The target was a HEPN domain-containing protein from Bacillota, and the binder was a nanobody, with both chains numbered sequentially from the first residue shown.

Target sequence: MDMEVFFKRVYTVAFRLTGDKEIAAEMAAHAITHTVNELDEDYKITEDLLQLTIIELVKIFLNVPKSHRDHNLKGIQKALLELKPINRAVLIWKDVLGYRIYDNIPVSDCTHEELFKELVHGRKMLKEYISM

Starting binder sequence: QVQLVESGGGLVQAEGSLRLSCLVSGDVSFIIYAGWYRQAPGKQREFVARIFFLGFTDYADSVRGRFTISKDNSKKTLYLQMGSLQPEDTAVYYCRLISDKNYWGQGTQVTVSS

This is the structural model for those sequences.
Amino acid sequence: MDMEVFFKRVYTVAFRLTGDKEIAAEMAAHAITHTVNELDEDYKITEDLLQLTIIELVKIFLNVPKSHRDHNLKGIQKALLELKPINRAVLIWKDVLGYRIYDNIPVSDCTHEELFKELVHGRKMLKEYISM
Amino acid sequence: QVQLVESGGGLVQAEGSLRLSCLVSGDVSFIIYAGWYRQAPGKQREFVARIFFLGFTDYADSVRGRFTISKDNSKKTLYLQMGSLQPEDTAVYYCRLISDKNYWGQGTQVTVSS
């Protein structure tokens, strides 16, 4: 894929995580930069590179202090922001990206069973928010 | 073919100022960021400053407050305004773009005398 498509795919995930267009664009650019800095000048943008970049994006998201901003957000994006960061990340990883829970999601202090519980909890909370 | 050409380097006394320019020629696809790196003799190349396509900037701690990065999209030019220069700023300065490839310039020498 070309860089514009690559950025848009990473940005979309960053926006689902953060709910803020400017923060999402900055996080996506930082994640891409981190991933490609270690590559040769003639790197190729592959699905494997995308997955590595999403891993970095989730690391950045989980390690950055969360600030509340008033957002005029609606629907599923607002409901996502009501989830705890870990629930939101696991749910986006599995249900938005279609990645497996065991495919190196960067959540260092959780077993696979704990990650599955976070997914189930996140799904339940999201359903409750949407049906309100 | 994409080429990056730095200019504006030279010899300057301590506390002086320089402005580096990086002209981008050729067709470049979507640019994630543009930036400056430097390499002093016997040292590894280090990050100096970068500007992301939406205008956010980031600086190395050693230059924060003294250096300013900017761009002019119409002229395809990246700038580094360097103020309050010290002898430790002496290095070859490289322009960099991240896009479909990692593009680097040839470098321009900056020498700051006591």

The structures and binding effects described here are all computed; plausible as they may be, none has been measured.

The first mutant carried arginine in place of Ser99, in the binder's CDR3 loop. The starting design had not been placed reliably on the target, so no contacts could be assigned to the serine. The mutation was predicted to make binding worse, and the starting design stayed as the parent sequence. The arginine mutant had no trustworthy placement either. Arginine is much larger than serine and positively charged, but without a dependable structure on either side the contacts could not explain the result.

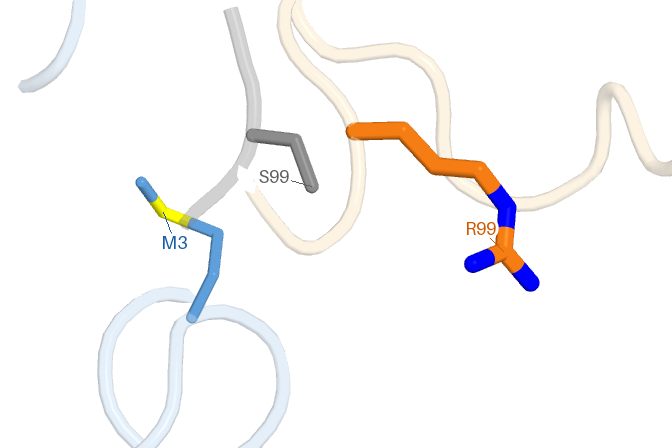
Close-up of arginine in place of Ser99, with the old side chain in gray, the new one in orange and the target's Met3 in blue. In every panel, a dashed line is a polar contact in that particular model; the text counts only contacts that most of the models share.

The next mutant had asparagine in place of Asp100, also in CDR3. Again, the parent sequence offered no reliable contacts for the old residue. Predicted affinity was higher than the parent's, and the mutant became the new parent sequence. Asn100 now lay against the target's Asp2, and its side chain formed a hydrogen bond with the backbone of the target's Met3. Asparagine is nearly the same size as aspartate but has no negative charge, so less repulsion from the acidic Asp2 probably helped.

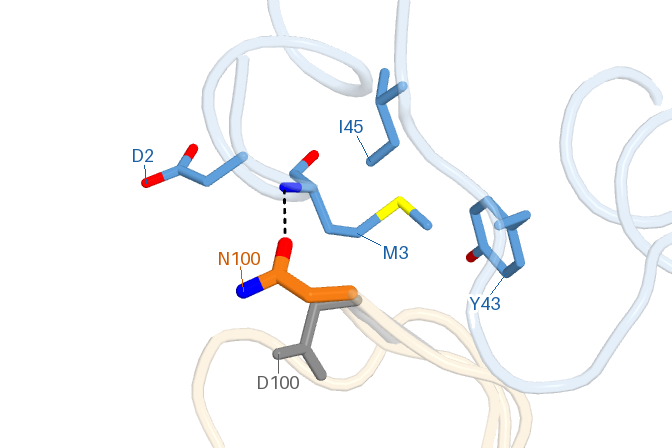
Close-up of asparagine in place of Asp100, with the target's Asp2, Met3, Tyr43 and Ile45.

Methionine was then put in place of Ile32, in CDR1. In the parent sequence, Ile32 rested against Met3, Phe7 and Ala29, all on helices of the target. The mutation was expected to reduce affinity and was not kept. No dependable contacts could be read for Met32. Both residues are hydrophobic, so lost greasiness is not the obvious cause; methionine's longer, more flexible side chain may have fitted this spot less well.

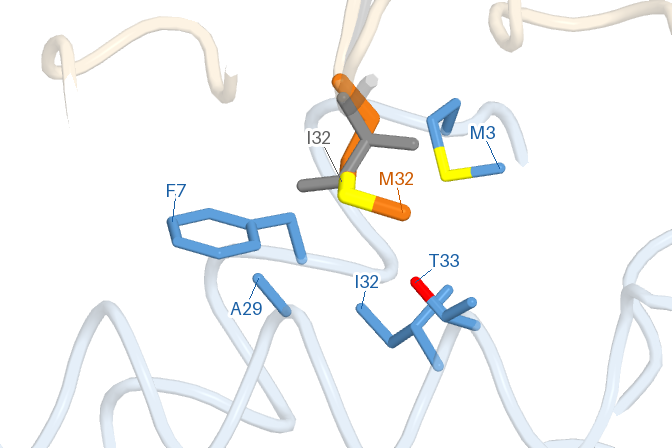
Close-up of methionine in place of Ile32, with the target's Met3, Phe7, Ala29, Ile32 and Thr33.

The following mutant had tyrosine in place of Asn100. The asparagine had been touching the target's Asp2 and hydrogen bonding through its side chain to the Met3 backbone. Predicted affinity was far lower, so Asn100 remained in the parent sequence. The tyrosine mutant could not be placed with confidence. Tyrosine is much bulkier and lacks the amide group of asparagine, which likely cost it the fit beside Asp2 and Met3.

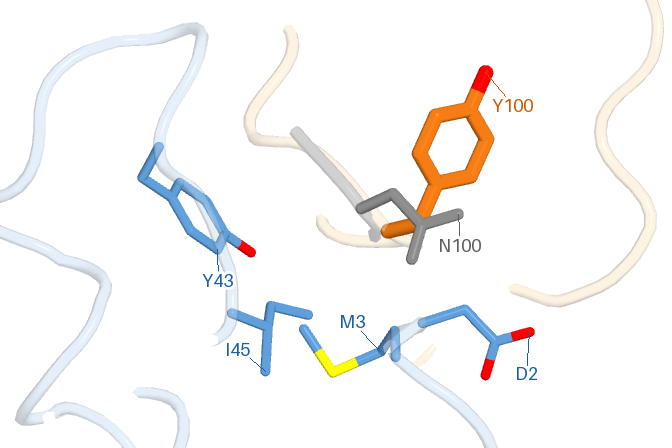
Close-up of tyrosine in place of Asn100, laid onto the earlier design's pose, with the target's Asp2, Met3, Tyr43 and Ile45.

Two mutations came next in one mutant: phenylalanine in place of Leu54, in CDR2, and threonine in place of Ile98, in CDR3. Leu54 had only grazed the target's Ala25, while Ile98 had lain against its Val36. The pair was predicted to bind better than the parent sequence and replaced it. Phe54 now covered Ala25, Glu26 and Ala29, whereas Thr98 made only slight contact with Met3, Val36 and Tyr43. Elsewhere, the binder's Phe30 lost its contact with Phe7, and Ile32 lost Ala29. The larger aromatic ring at position 54 may account for the gain, but the two mutations were not separated.

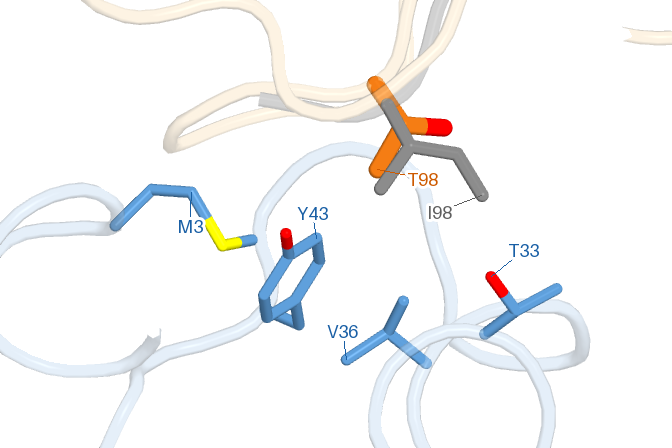
Close-up of threonine in place of Ile98, with the target's Met3, Thr33, Val36 and Tyr43.

Another double mutant had methionine in place of both Phe30, in CDR1, and Ser99, in CDR3. Phe30 had been in contact with the target's Met3 and Glu4, and the backbone of Ser99 had formed a hydrogen bond with Tyr43. Together the mutations were expected to reduce affinity greatly, and the parent sequence was left unchanged. Neither methionine had a contact that could be trusted. The loss of an aromatic ring at 30 and the added bulk at 99 are both plausible causes, and this mutant cannot tell them apart.

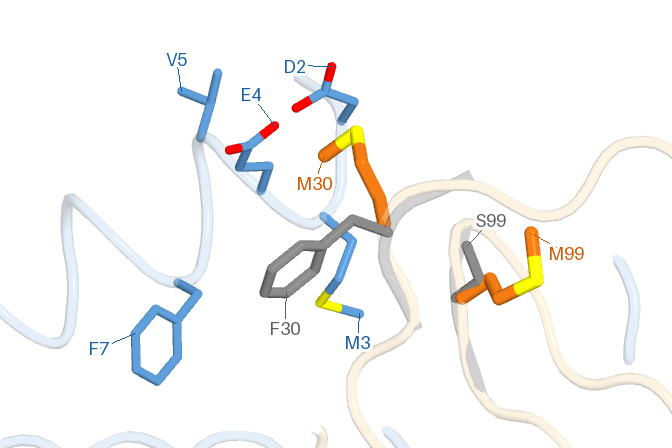
Close-up of methionine in place of Phe30 and Ser99, laid onto the earlier design's pose, with the target's Asp2, Met3, Glu4, Val5 and Phe7.

Tryptophan in place of Tyr33, in CDR1, was the next mutation. The tyrosine had rested on the target's Thr33 and made a hydrogen bond to Asn37. This mutant was predicted to bind worse, so Tyr33 was retained. Trp33 still covered Thr33 but no longer had the hydrogen bond to Asn37. Losing that polar contact without gaining another is the likeliest reason for the drop.

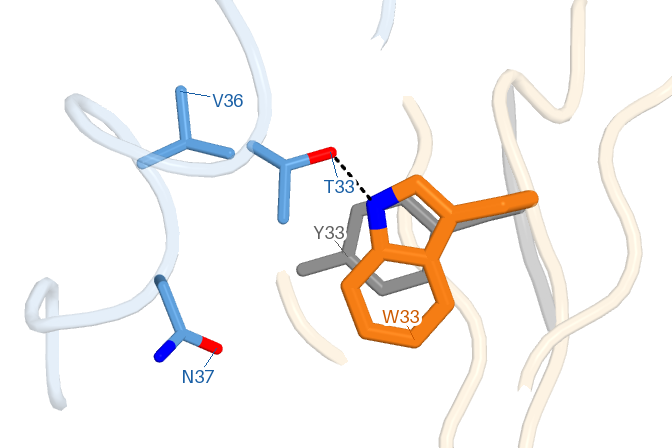
Close-up of tryptophan in place of Tyr33, with the target's Thr33, Val36 and Asn37.

The next mutant changed two CDR2 residues, with glutamate in place of Phe54 and lysine in place of Phe56. Phe54 had covered the target's Ala25, Glu26 and Ala29, and Phe56 had lain against Glu26 and His30. Predicted affinity was lower, and both phenylalanines stayed. Glu54 kept only faint contact with Glu26 and Ala29. Lys56 gained a salt bridge with Glu26 but lost His30, while Phe30 and Ile32 of the binder picked up Phe7 and Ala29. Those gains evidently did not compensate; giving up two aromatic rings, and placing a negative charge near Glu26, probably weighed more.

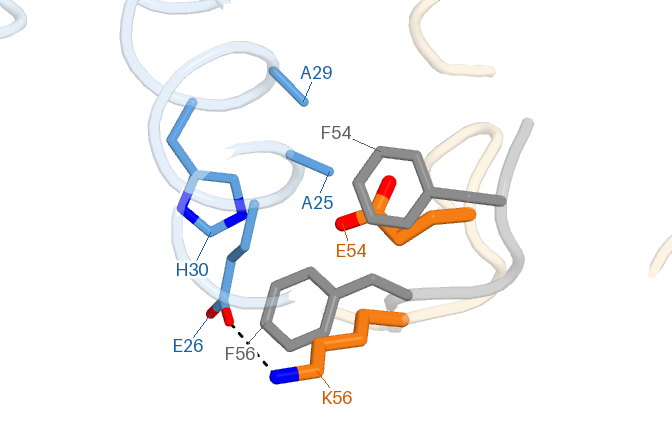
Close-up of glutamate in place of Phe54 and lysine in place of Phe56, with the target's Ala25, Glu26, Ala29 and His30.

Methionine in place of Ile32 was then combined with aspartate in place of Phe54. Ile32 was now touching the target's Met3, Phe7 and Ile32, and Phe54 still covered Ala25, Glu26 and Ala29. The double mutant was predicted to bind far worse, and the parent sequence stood. Neither new residue had a dependable contact. A small, charged aspartate is a poor substitute for a phenylalanine on this partly hydrophobic surface, though the methionine may have contributed too.

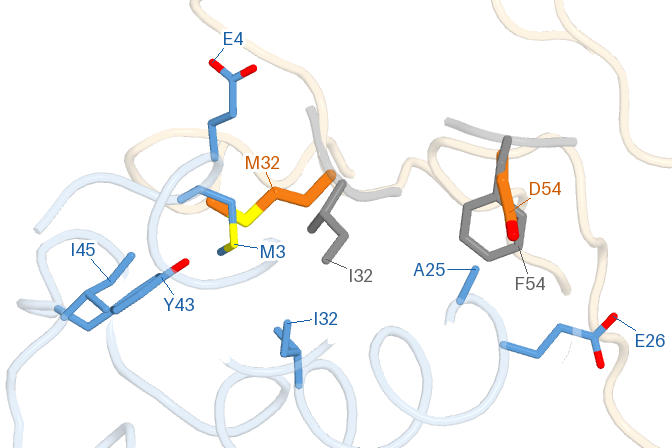
Close-up of methionine in place of Ile32 and aspartate in place of Phe54, laid onto the earlier design's pose, with the target's Met3, Glu4, Ala25, Glu26, Ile32, Tyr43 and Ile45.

Glycine in place of Ser99 was tested alone. The serine's backbone was hydrogen bonded to the target's Tyr43. A large loss of affinity was predicted, and Ser99 was kept. The mutant had no reliable placement. Since glycine also has a backbone that could in principle make such a bond, the greater flexibility it gives the loop is a more likely cause than the missing side chain.

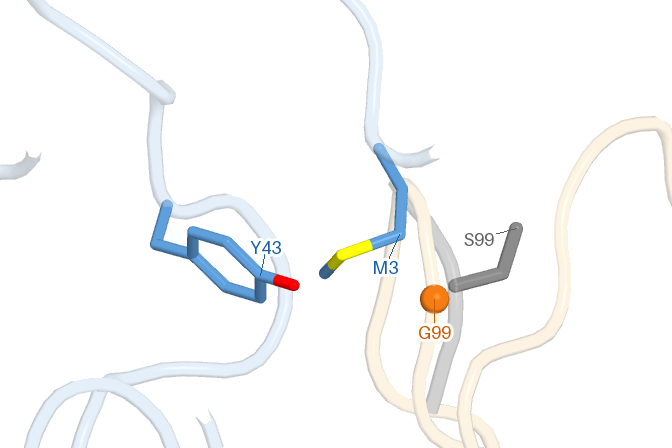
Close-up of glycine in place of Ser99, laid onto the earlier design's pose, with the target's Met3 and Tyr43.

Leucine was next put in place of Ile32, which was in contact with the target's Met3, Phe7 and Ile32. The mutation was expected to enhance affinity, and the leucine mutant became the parent sequence. Leu32 touched the same three residues as the isoleucine had. The contacts therefore do not explain the gain; a slightly better fit of the differently branched side chain is possible, but no more than that.

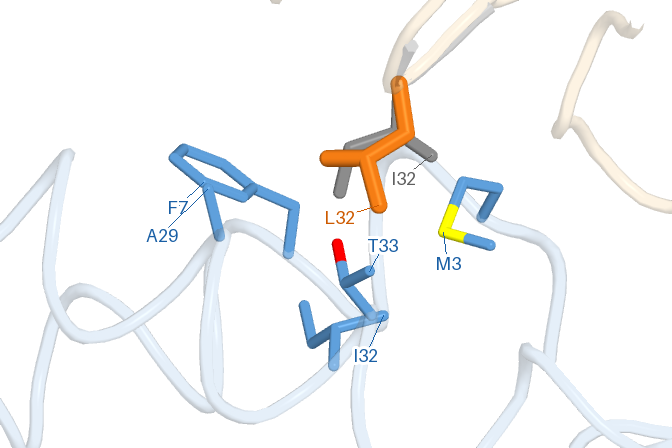
Close-up of leucine in place of Ile32, with the target's Met3, Phe7, Ala29, Ile32 and Thr33.

A double mutant followed, with phenylalanine in place of Tyr33 and lysine in place of Arg96, in CDR3. Tyr33 lay on the target's Thr33 and was hydrogen bonded to Asn37. Arg96 packed against Asn37 and hydrogen bonded to both its side chain and its backbone. Predicted affinity fell, and neither mutation was carried forward. Phe33 kept only Thr33, Lys96 kept a single hydrogen bond to Asn37, and the binder's Asp58 lost its contact and hydrogen bond with His30. Phenylalanine has no hydroxyl group, so weaker polar contact around Asn37 is a reasonable explanation for the pair.

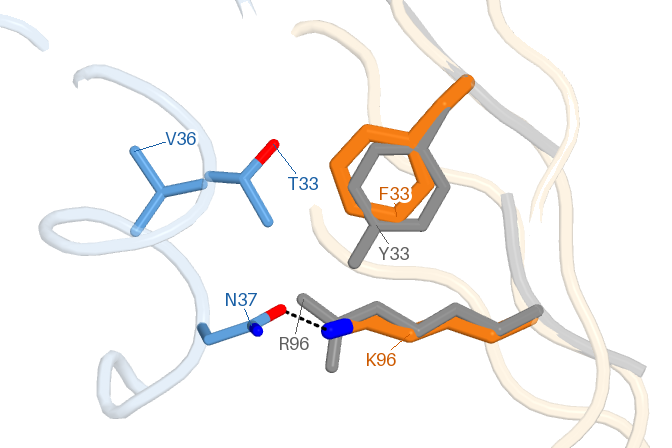
Close-up of phenylalanine in place of Tyr33 and lysine in place of Arg96, with the target's Thr33, Val36 and Asn37.

Two CDR2 mutations were then made together: histidine in place of Arg50 and leucine in place of Phe52. Arg50 had made only light contact with the target's Thr33, and Phe52 had covered Ala29 and His30. The mutant was predicted to bind far worse and was dropped. His50 had no lasting contact with the target. Leu52 still reached Ala29 and His30, and Phe30 gained Phe7, but Tyr33 lost its hydrogen bond to Asn37 and Phe54 lost Glu26 and Ala29. The damage thus spread beyond the mutated residues, perhaps because a smaller, non-aromatic leucine supports its neighbors less well; the share due to His50 is unknown.

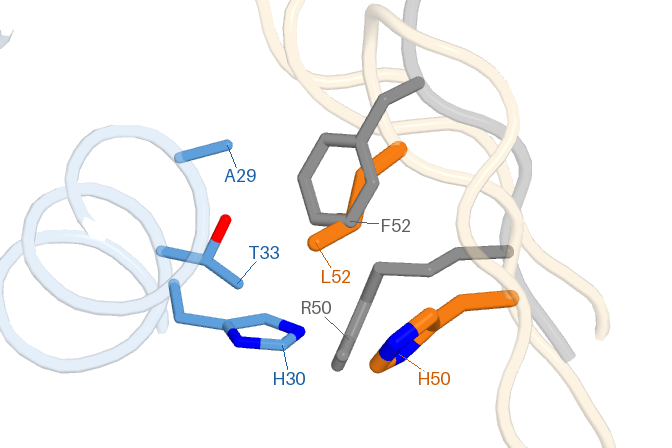
Close-up of leucine in place of Phe52 and histidine in place of Arg50, with the target's Ala29, His30 and Thr33.

Glutamate in place of Tyr33 was paired with glycine in place of Arg96. As before, the tyrosine touched Thr33 and hydrogen bonded to Asn37, and the arginine held Asn37 through packing and hydrogen bonds. Affinity was predicted to drop sharply, leaving the parent sequence as it was. No contact of either new residue could be relied on. The pair removed an aromatic ring and a long, positively charged side chain together, which likely stripped this area of most of its grip.

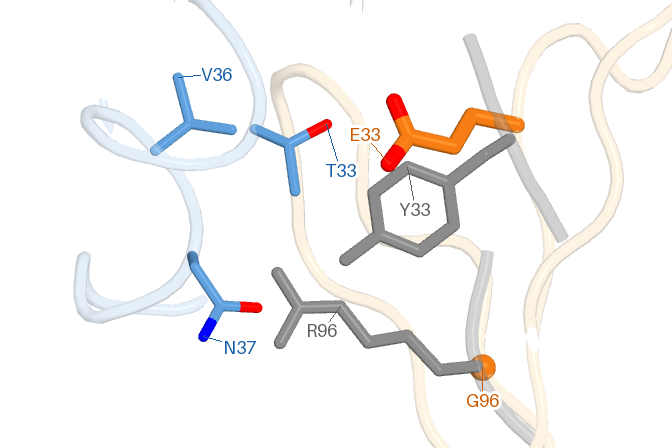
Close-up of glutamate in place of Tyr33 and glycine in place of Arg96, laid onto the earlier design's pose, with the target's Thr33, Val36 and Asn37.

Tryptophan in place of Tyr33 was tested again, this time in the parent sequence with Leu32. The tyrosine's contacts were still Thr33 and the hydrogen bond to Asn37. Predicted affinity was essentially unchanged, and the parent sequence was not replaced. Trp33 packed on Thr33 and hydrogen bonded to it, while the bond to Asn37 was gone. One polar contact exchanged for another may explain the even result.

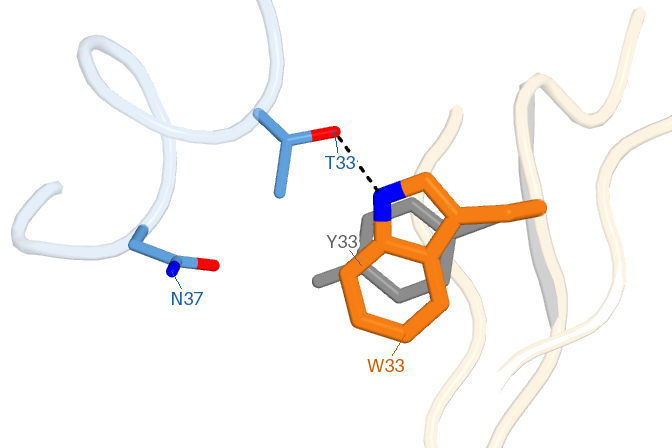
Close-up of tryptophan in place of Tyr33 in the parent sequence with Leu32, with the target's Thr33 and Asn37.

The same tryptophan was then combined with glycine in place of Ser99. Tyr33 had its usual contacts with Thr33 and Asn37, and the Ser99 backbone was hydrogen bonded to Tyr43. This double mutant was predicted to bind better than the parent sequence and took its place. The binder shifted on the target. Trp33 now covered Ile32, Thr33 and Glu38 and hydrogen bonded to Glu38, while Gly99 only brushed Met3 and Tyr43. The binder's Tyr37, a framework residue, exchanged a hydrogen bond with Asn37 for one with Glu38 and also packed on Glu38 and Leu39. Phe52 lost His30, and Phe54 lost Glu26. Glycine's flexibility may have allowed the shift, but glycine alone was not tested alongside Leu32.

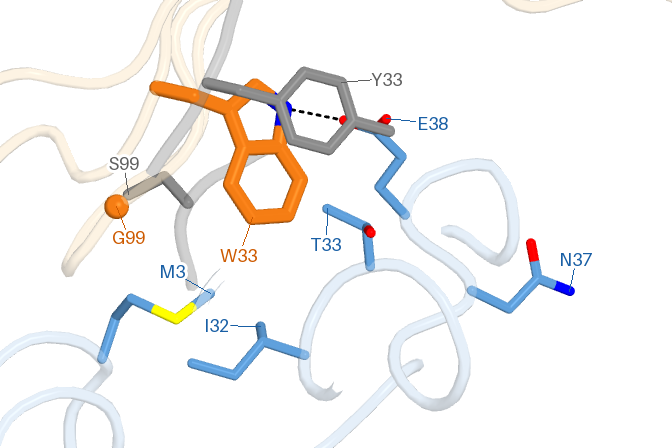
Close-up of tryptophan in place of Tyr33 and glycine in place of Ser99, with the target's Met3, Ile32, Thr33, Asn37 and Glu38.

In the last mutant, asparagine was put in place of Phe56, in CDR2. The phenylalanine was in contact with the target's Glu26, Ala29 and His30. The mutation was expected to reduce affinity severely, and Phe56 was kept. Asn56 had no contact that could be trusted. A small polar side chain cannot replace the broad hydrophobic surface of an aromatic ring, which is the probable reason.

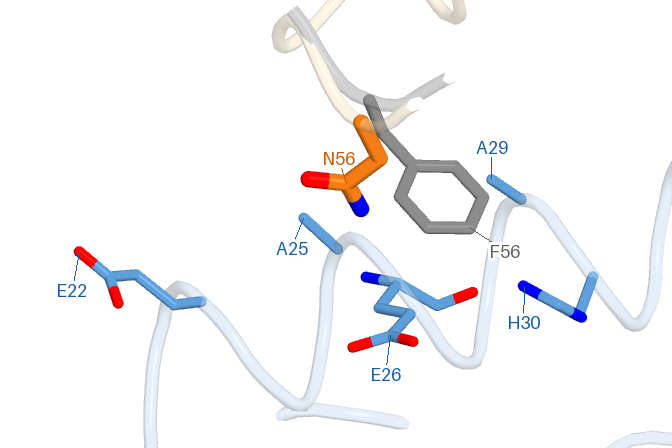
Close-up of asparagine in place of Phe56, with the target's Glu22, Ala25, Glu26, Ala29 and His30.

The best design was therefore the mutant with Trp33 and Gly99, which also carried Leu32, Phe54, Thr98 and Asn100 from earlier steps. It was predicted to bind far better than the starting design, with moderate confidence in its modelled interface.

Final binder sequence: QVQLVESGGGLVQAEGSLRLSCLVSGDVSFILWAGWYRQAPGKQREFVARIFFFGFTDYADSVRGRFTISKDNSKKTLYLQMGSLQPEDTAVYYCRLTGNKNYWGQGTQVTVSS

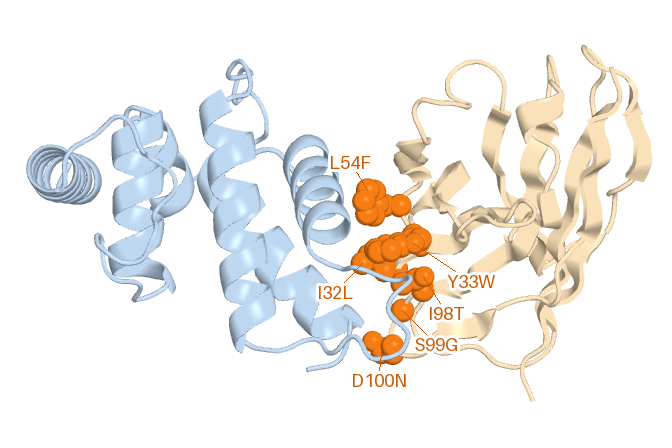
The whole final complex, with the target in pale blue, the binder in pale orange and the side chains that differ from the start as orange spheres.

For this target, the predictions favored a mostly hydrophobic, aromatic surface from CDR1 and CDR2, set against the helices. Position 56 gave the clearest lesson: phenylalanine was strongly preferred to asparagine, and lysine did not rescue the site even with a salt bridge, although it was tested together with Glu54. Position 54 also appeared to want phenylalanine, since both mutants with an acidic residue there fared worse, each with a second mutation. Phenylalanine was the safer choice at 30 and 52 too, but those positions were never tested alone. At 32, leucine was favored over isoleucine, and methionine was best avoided.

The second need was for polar and positively charged groups near Glu38. In the final model, Arg50 and Arg96 both formed salt bridges with it, and Trp33, Tyr37 and Thr98 hydrogen bonded to it. Keeping both arginines was favored, though each was replaced only alongside another residue. An aromatic residue able to hydrogen bond suited position 33, but tryptophan's value depended on its surroundings: it was worse in one parent sequence, neutral in the next, and part of a gain with Gly99.

In CDR3, asparagine was favored at 100, beside Asp2 and the backbone of Met3 and Glu4; aspartate and the bulky tyrosine were both predicted to be worse. Position 99 seemed to want a small residue, as arginine was unfavorable alone and methionine was unfavorable together with Met30. Glycine there should be treated with care: it was harmful alone in an earlier parent sequence and favorable only with Trp33 and Leu32 present.